Tuning a nanobody against a Lactobacillus thioredoxin domain

The target is a thioredoxin domain-containing protein from Lactobacillus, or possibly one domain of it. The site lies toward its C-terminus, across a strand, a helix and the adjoining loops.

Target sequence: MKVIKKEEKTTLDNAILYFNDAGCSLCYTENQAVERLDSEFGNIIPIYKVDANENFDLAKKYQVYSAPSVVLIKNGNKVDQFSKHLDFDQMKIVFNYYFGGLKNDR

Starting nanobody: QVQLQESGGGLVQAGGSLRLSCAASGSIFSLRYLGWYRQAPGKQRELVAVIFGGFLYYADSVKGRFTISRDNAKNTVYLQMDSLRPEDTAVYYCNAISADPDSENYWGQGTQVTVSS

Folding the sequences together gives this model.
């Protein structure tokens, strides 16, 4: 899973941002679901892990006020956000809705 | 704040049909992720069908036999189950995620479906 560095200013076209926090008890379970999503789909859409405590400007830009949060960016724009933990099946459905047209047939 | 209540489960012979309902109560939020999951004894809970926006998903094991639908006016989701098989025996759970900003993830208590051969 890719990690956003604090000093990087990246123009994001199609991406998923996973905001986490080391002190977040719910983030352990969400980490597992996001890691599984990355292993299956990370070659289609980049999935970035973002430390919310080290990336205040990015969190502010996408209106992220808690961890865990998953932000979906399509064609340079935020198209959705989930501020509660999701399991892998729920994430897969959301991924396919926004990005399913970009995947290879399997 | 939102409560999900499943109904329509029961005992049915193989080849038969059931229609499950899931009604949301106590909410002013639109429900945007609507799903049915099931869990057979000793097995992991599995996804059966989902409506998310205009996207419909069905597990391979139920495609062509099950149909998910919704009534937006009643905040109710349905699962029509046709050509039922003994392996469809499970507790069926309704799942919903509310609209942003709170994105609450809600689960019902489940309804038993038993398919006899």
């Amino acid at each position: 899973m890719k990690v956003i560095k604090k000093e990087e200013k990246t123009t994001l076209d199609n991406a998923i941002l996973y905001f986490n926090d080391a002190g977040c008890s719910l983030c352990y379970t969400e980490n597992q679901a996001v890691e599984r999503l990355d292993s299956e789909f990370g070659n289609i859409i980049p999935i970035y892990k973002v430390d919310a405590n080290e990336n205040f400007d990015l969190a502010k830009k996408y209106q992220v006020y808690s961890a865990p949060s998953v932000v979906l960016i399509k064609n340079g724009n935020k198209v959705d956000q989930f501020s509660k933990h999701l399991d892998f099946d729920q994430m897969k459905i959301v991924f396919n809705y926004y990005f399913g047209g970009l995947k290879n047939d399997r | 704040q939102v409560q999900l209540q499943e109904s329509g489960g029961g005992l049915v012979q193989a080849g038969g049909s059931l229609r499950l309902s899931c009604a949301a109560s106590g909410s002013i939020f639109s429900l945007r992720y609507l799903g049915w999951y099931r869990q057979a004894p000793g097995k992991q809970r599995e996804l059966v069908a989902v409506i998310f926006g205009g996207f419909l998903y069905y597990a391979d094991s139920v495609k062509g036999r099950f149909t998910i639908s919704r009534d937006n006016a009643k905040n109710t989701v349905y699962l029509q189950m046709d050509s039922l098989r003994p392996e469809d025996t499970a507790v069926y759970y309704c799942n919903a995620i509310s609209a942003d900003p709170d994105s609450e993830n809600y689960w019902g208590q489940g309804t038993q479906v038993t398919v006899s051969s």

All structures and outcomes here come from computation, not experiment. Numbering runs sequentially along each chain and follows no antibody scheme. Residues belong to the binder unless marked as the target's. Each round mutates the template, the best design so far, and is compared with it.

Does p.Asn105Asp favour binding or disfavour it? It strongly disfavours it in the prediction. Asn105, in CDR3, hydrogen-bonds to target Gln90, but with aspartate no reliable complex emerges. Aspartate cannot donate a hydrogen bond and brings negative charge toward an acidic stretch of the target, either of which may matter. The template stays.

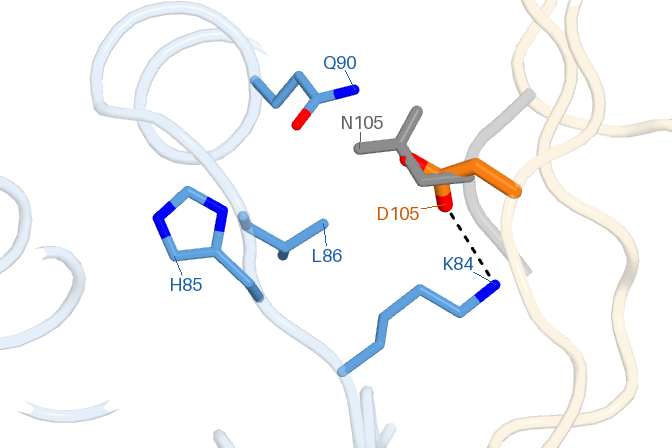
The p.Asn105Asp mutation near target His85 and Gln90, with the old side chain gray, the new one orange and target residues blue. These views use one predicted model apiece and draw its polar contacts as dashes; the description keeps to bonds found in a majority of the models.

Suppose p.Asn95His is swapped in. Would that be an upgrade? No, a large predicted downgrade. Asn95 in CDR3 also hydrogen-bonds to target Gln90, and the mutant cannot be placed with confidence. A bulkier ring may not fit where the small amide does, so Asn95 remains.

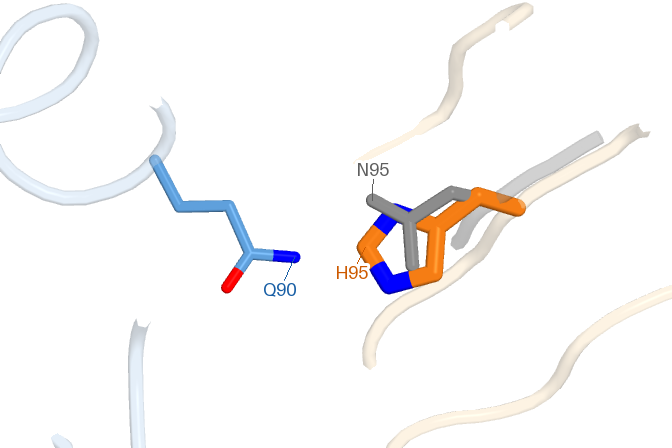
The p.Asn95His mutation beside target Gln90.

Do p.Gly53Arg, p.Gly54Asp and p.Phe55Leu raise, lower or preserve binding? They raise predicted binding. These CDR2 glycines only graze target Tyr97. Arg53 now lies against it, forms a salt bridge with target Asp80 and hydrogen-bonds to target Tyr98, while Asp54 hydrogen-bonds to target Tyr97. Leu55 keeps that tyrosine but gives up the phenylalanine's contacts with target Ile93 and Asn96. The new polar bonds plausibly outweigh the lost packing, though the credit is shared. All three enter the template.

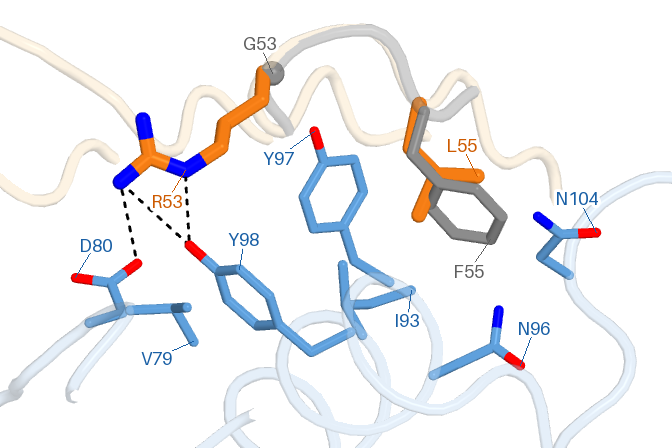
The p.Phe55Leu and p.Gly53Arg mutations near target Asp80, Ile93, Tyr97 and Tyr98.

How would binding shift with p.Asp54Glu and p.Asn105Thr? It is predicted to weaken. Glu54 keeps the hydrogen bond to target Tyr97. Thr105, however, seems too short to replace the asparagine's bonds to target Gln90 and the backbone of target His85. Framework Arg45 also loses its salt bridge to target Asp87. Both mutations are dropped.

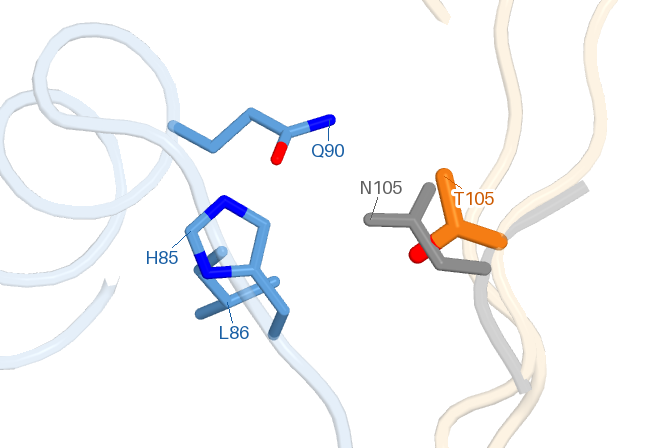
The p.Asn105Thr mutation near target His85, Leu86 and Gln90.

With p.Arg53Lys and p.Tyr58Leu, would the binder hold on more firmly? No, about as firmly as before, in the model. Lysine, also long and positive, reproduces arginine's contacts with target Asp80, Tyr97 and Tyr98. Leu58 loses only a glancing CDR2 contact with target Asp105, and the Arg45 salt bridge lapses at little apparent cost. The template is unchanged.

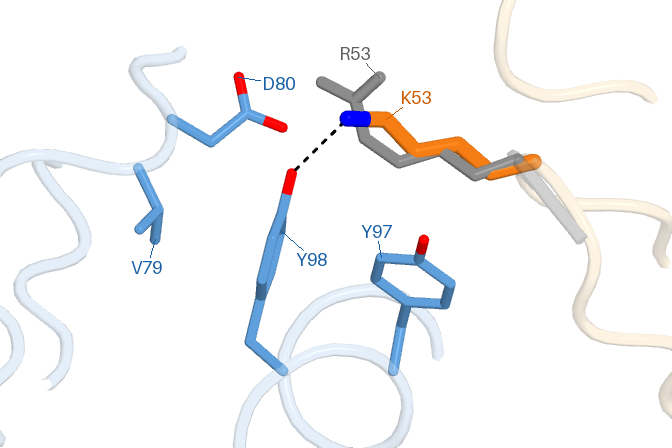
The p.Arg53Lys mutation among target Asp80, Tyr97 and Tyr98.

What is the effect of p.Arg32Tyr? Very unfavourable: predicted binding suffers badly. Arg32 in CDR1 pairs with target Asp80, hydrogen-bonds to the backbone of target Gln81 and rests on target Phe82. Tyrosine makes no lasting contact, the binder shifts, and Phe52 comes off target Phe82. Arginine appears to anchor this edge of the site, and it stays.

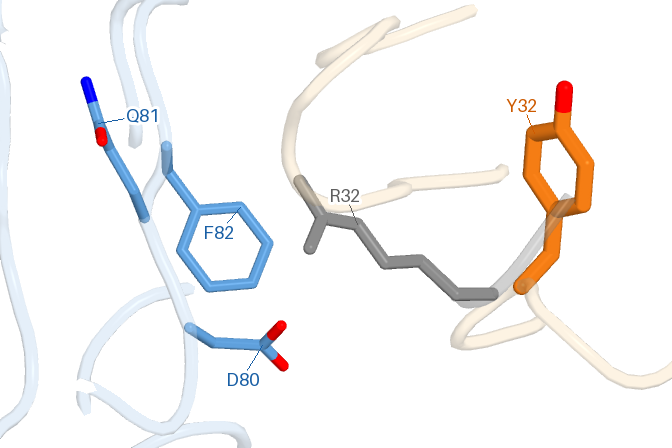
The p.Arg32Tyr mutation facing target Asp80, Gln81 and Phe82.

Do p.Arg32Met and p.Tyr33Leu favour binding or disfavour it? They disfavour it in the model. Methionine is long but uncharged, and retains none of arginine's contacts. Leu33 keeps the tyrosine's contact with target Gln90 but not with target Ile93. Framework Tyr37 gains hydrogen bonds, apparently too little compensation, while Glu104 loses its salt bridge to target Lys84. Neither mutation is kept.

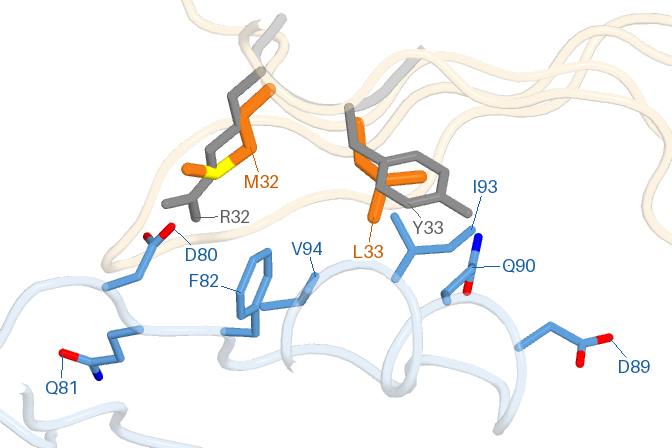
The p.Tyr33Leu and p.Arg32Met mutations near target Asp80, Phe82, Gln90 and Ile93.

Would p.Leu55Asn, p.Leu56Arg and p.Ser103Val be an upgrade? No, a predicted downgrade. Asn55 still meets target Tyr97, and Arg56 loses a faint contact with target Asp105. Val103 in CDR3 stays on target Phe82 but, lacking a hydroxyl, drops serine's bond to the backbone of target Gln81. That loss, along with Phe52 leaving target Phe82, may explain the result. The template stands.

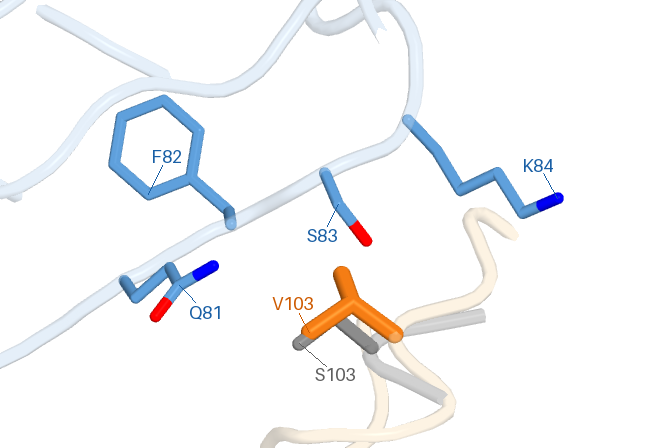
The p.Ser103Val mutation beside target Gln81, Phe82 and Ser83.

Do p.Val50Ile and p.Glu104Trp raise, lower or preserve binding? They lower predicted binding sharply. Trp104 touches target Lys84 but cannot form glutamate's salt bridge. Ile50 in CDR2 meets target Ile93 as valine does, yet Phe52 loses that contact and framework Leu47 leaves target Asp89. Crowding, lost charge pairing or both could be responsible, and the pair is discarded.

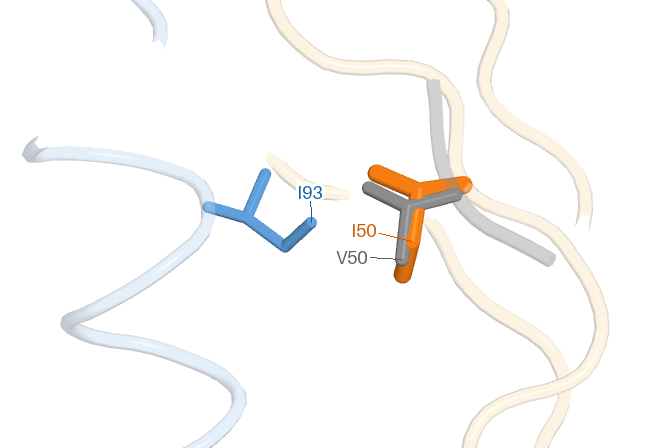
The p.Val50Ile mutation against target Ile93.

How would binding shift with p.Tyr33Phe and p.Ile97Phe? It would likely weaken, by the calculation. Phe33 adds target Phe82 and Val94 to the tyrosine's contacts, while Phe97 in CDR3 keeps target Phe82 and trades target Gln90 for Leu86. Ser103 loses its packing on target Phe82. The contacts do not clearly explain the decline, and the template stays.

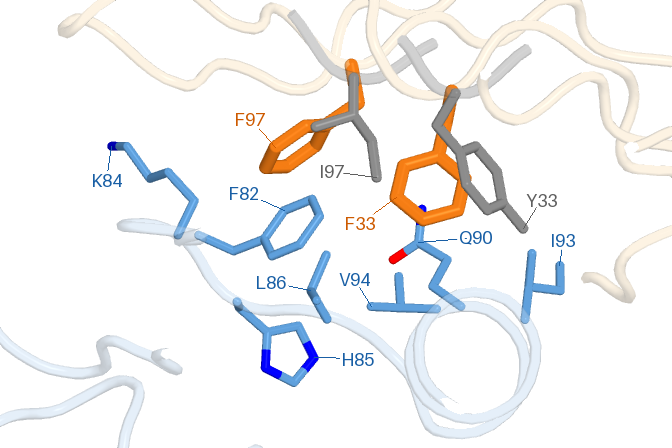
The p.Tyr33Phe and p.Ile97Phe mutations near target Phe82, Leu86, Gln90, Ile93 and Val94.

Would p.Arg32Glu give a firmer hold? No, a looser one is predicted. Arginine's contacts vanish, and a negative charge now sits close to target Asp80. Since neutral replacements also fare poorly, losing arginine probably matters beyond any repulsion. Arg32 is retained.

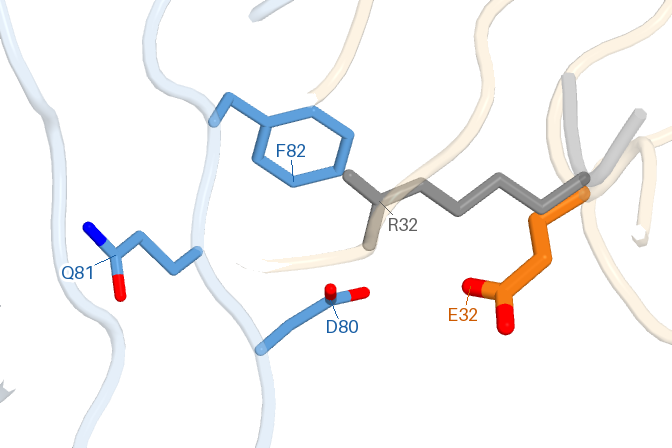
The p.Arg32Glu mutation near target Asp80, Gln81 and Phe82.

What is the effect of p.Tyr33Gly, p.Leu55Val and p.Asn105Trp? Strongly unfavourable in the prediction. No dependable binding arrangement appears. Glycine removes the ring lying on target Gln90 and Ile93, valine shortens the side chain facing target Tyr97, and tryptophan puts bulk where an amide bonds to target His85 and Gln90. Any could contribute, and none is carried forward.

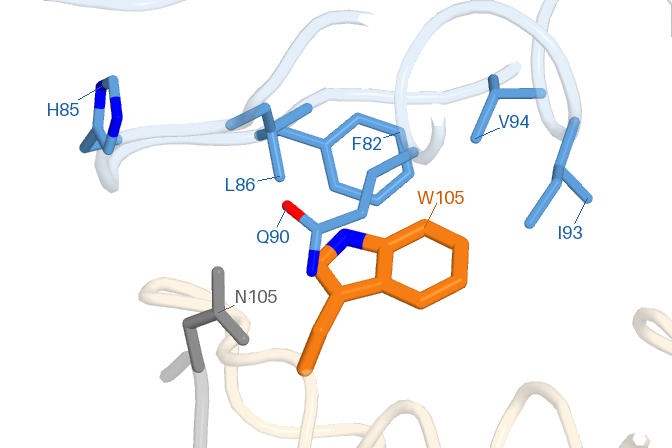
The p.Asn105Trp mutation near target His85, Leu86 and Gln90.

Does p.Tyr33Trp favour binding or disfavour it? It favours predicted binding. Tryptophan keeps target Gln90 and Ile93 and extends to target Val94, so its broad ring probably covers this helix face better. Tyr37 gains a hydrogen bond to target Asp87 as Arg45 lets go of it, and Asp100 and Ser103 pick up contacts with target Gln81 and Ser83, respectively. As the only mutation, Trp33 earns the credit and joins the template.

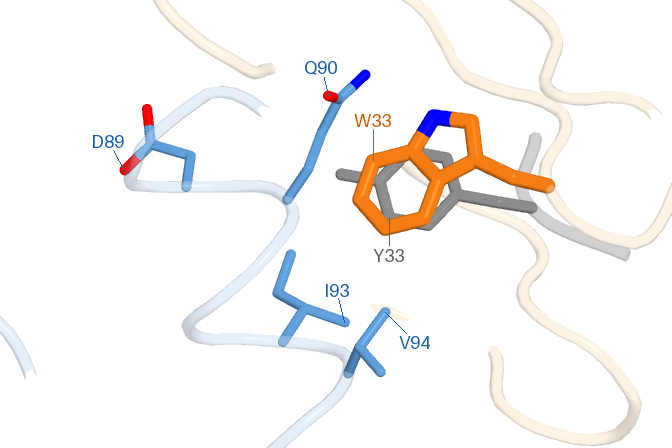
The p.Tyr33Trp mutation against target Gln90, Ile93 and Val94.

Suppose p.Asp54Ile, p.Pro101His and p.Asn105Leu go in. Is that an upgrade? No, a modelled downgrade. His101 in CDR3 keeps proline's backbone bond to target Ser83. Ile54 touches target Tyr97 without hydrogen-bonding to it, and Leu105 exchanges the bonds to target His85 and Gln90 for packing on target Lys84. Replacing polar partners with hydrocarbon is the likely cost. The template stays.

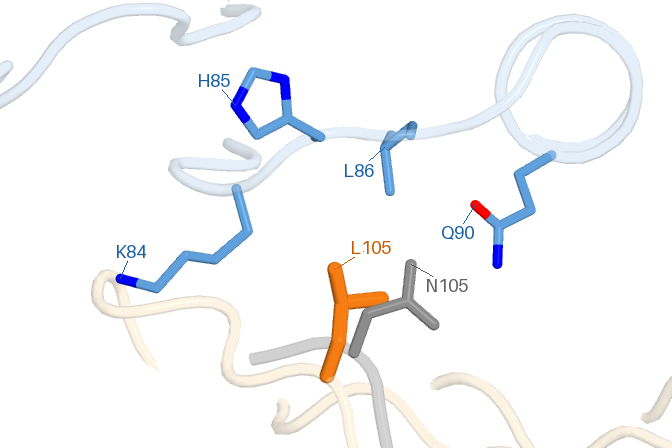
The p.Asn105Leu mutation near target Lys84, His85 and Gln90.

Do p.Pro101Leu and p.Asn105Gln raise, lower or preserve binding? They raise it in the model. Leu101 keeps the backbone bond to target Ser83 and settles against target Gln81, which Asp100 vacates. Gln105 retains an amide and its bonds to target His85 and Gln90, and the Asp102 backbone now bonds to target Lys84. The loop may simply sit better, though neither mutation can be credited alone. Both enter the template.

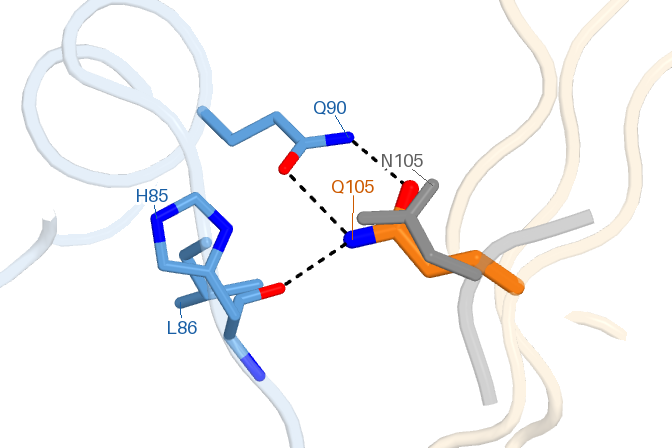
The p.Asn105Gln mutation beside target His85, Leu86 and Gln90.

How would binding shift with p.Arg53Tyr, p.Tyr57Glu and p.Glu104Lys? It is predicted to change little. Tyr53 replaces the salt bridge to target Asp80 with a hydrogen bond and packing, keeping target Tyr97 but losing Tyr98. Glu57 in CDR2 still touches target Ile93, and Phe52 regains it. Lys104 gives up the salt bridge to target Lys84, so that pairing looks dispensable, unless other gains mask its loss. The template is unchanged.

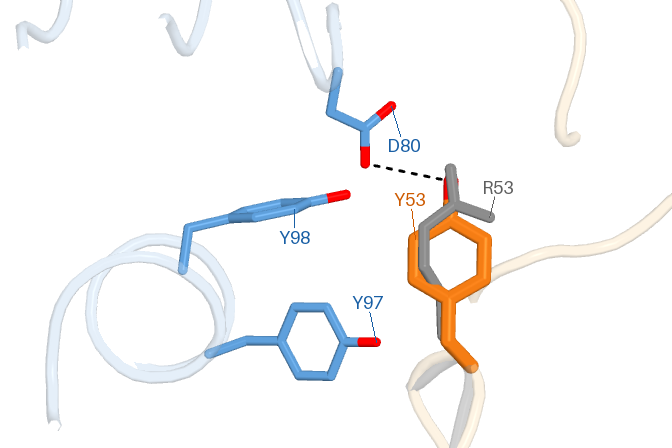
The p.Arg53Tyr mutation among target Asp80, Tyr97 and Tyr98.

With p.Phe52Trp, p.Leu55Tyr and p.Tyr57Trp, would the binder hold on more firmly? No, far less firmly in the prediction. Phe52 in CDR2 nestles among target Phe82, Val94, Tyr97 and Tyr98. Tryptophan adds target Asp80 and Ile93 but loses Tyr98. Tyr55 trades target Leu102 for Ile93, which Trp57 also touches. The larger rings may crowd one another, and all are dropped.

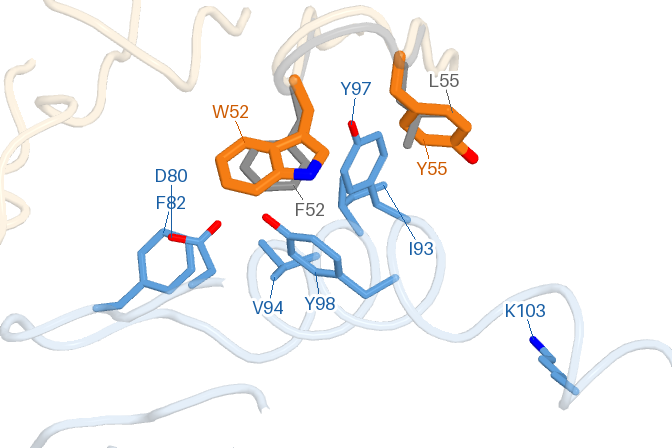
The p.Phe52Trp and p.Leu55Tyr mutations near target Phe82, Ile93, Tyr97 and Tyr98.

What is the effect of p.Phe52Trp, p.Asp54Tyr and p.Tyr58Asn? Very unfavourable: computed binding falls steeply. Trp52 keeps phenylalanine's partners and adds target Ile93, but Tyr54 loses the hydrogen bond to target Tyr97 and Asn58 detaches from target Asp105. Both designs with Trp52 fare badly, suggesting that it is too large, though it is never tested alone. The template stays.

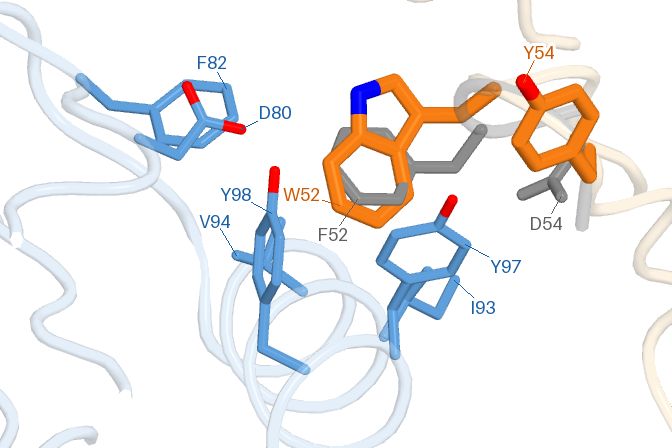
The p.Phe52Trp and p.Asp54Tyr mutations near target Phe82, Val94, Tyr97 and Tyr98.

The best design overall carries p.Tyr33Trp, p.Gly53Arg, p.Gly54Asp, p.Phe55Leu, p.Pro101Leu and p.Asn105Gln. Its interface is modelled confidently, and its predicted binding is far better than the starting nanobody's.

Final sequence: QVQLQESGGGLVQAGGSLRLSCAASGSIFSLRWLGWYRQAPGKQRELVAVIFRDLLYYADSVKGRFTISRDNAKNTVYLQMDSLRPEDTAVYYCNAISADLDSEQYWGQGTQVTVSS

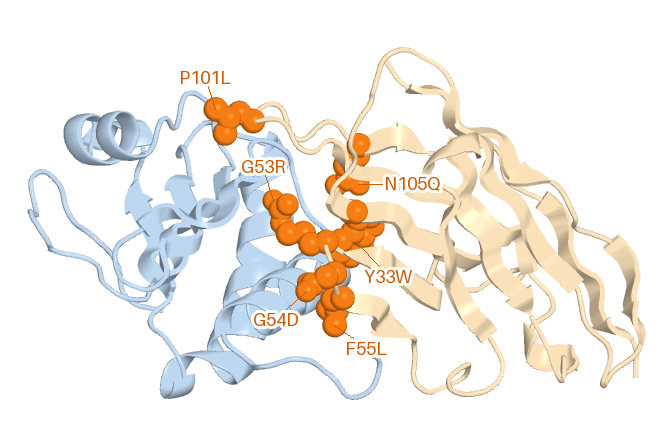
The whole final complex, with the target pale blue, the binder pale orange and side chains that differ from the start as orange spheres.

The predictions favour a binder that covers the target's hydrophobic patch of Phe82, Ile93, Val94, Tyr97 and Tyr98, with tryptophan at binder position 33, phenylalanine at 52 and modest aliphatic side chains at 50, 55 and 97. Around that patch they favour polar partners. Arg32 pairs with target Asp80, helped by position 53, where arginine, lysine or tyrosine can serve. Asp54 bonds to target Tyr97, a neutral amide at 105 serves target His85 and Gln90, and Asn95 is best left in place. Leu101 and Ser103 line the target's stretch from Gln81 to Ser83.

The predictions weigh against replacing Arg32, putting histidine at 95 or giving up the amide at 105. Less certainly, since these mutations come in groups, they discourage shrinking position 33, removing the hydrogen bond at 54 and adding bulk at 50, 52 or 97. Extra contacts alone do not ensure better predicted binding.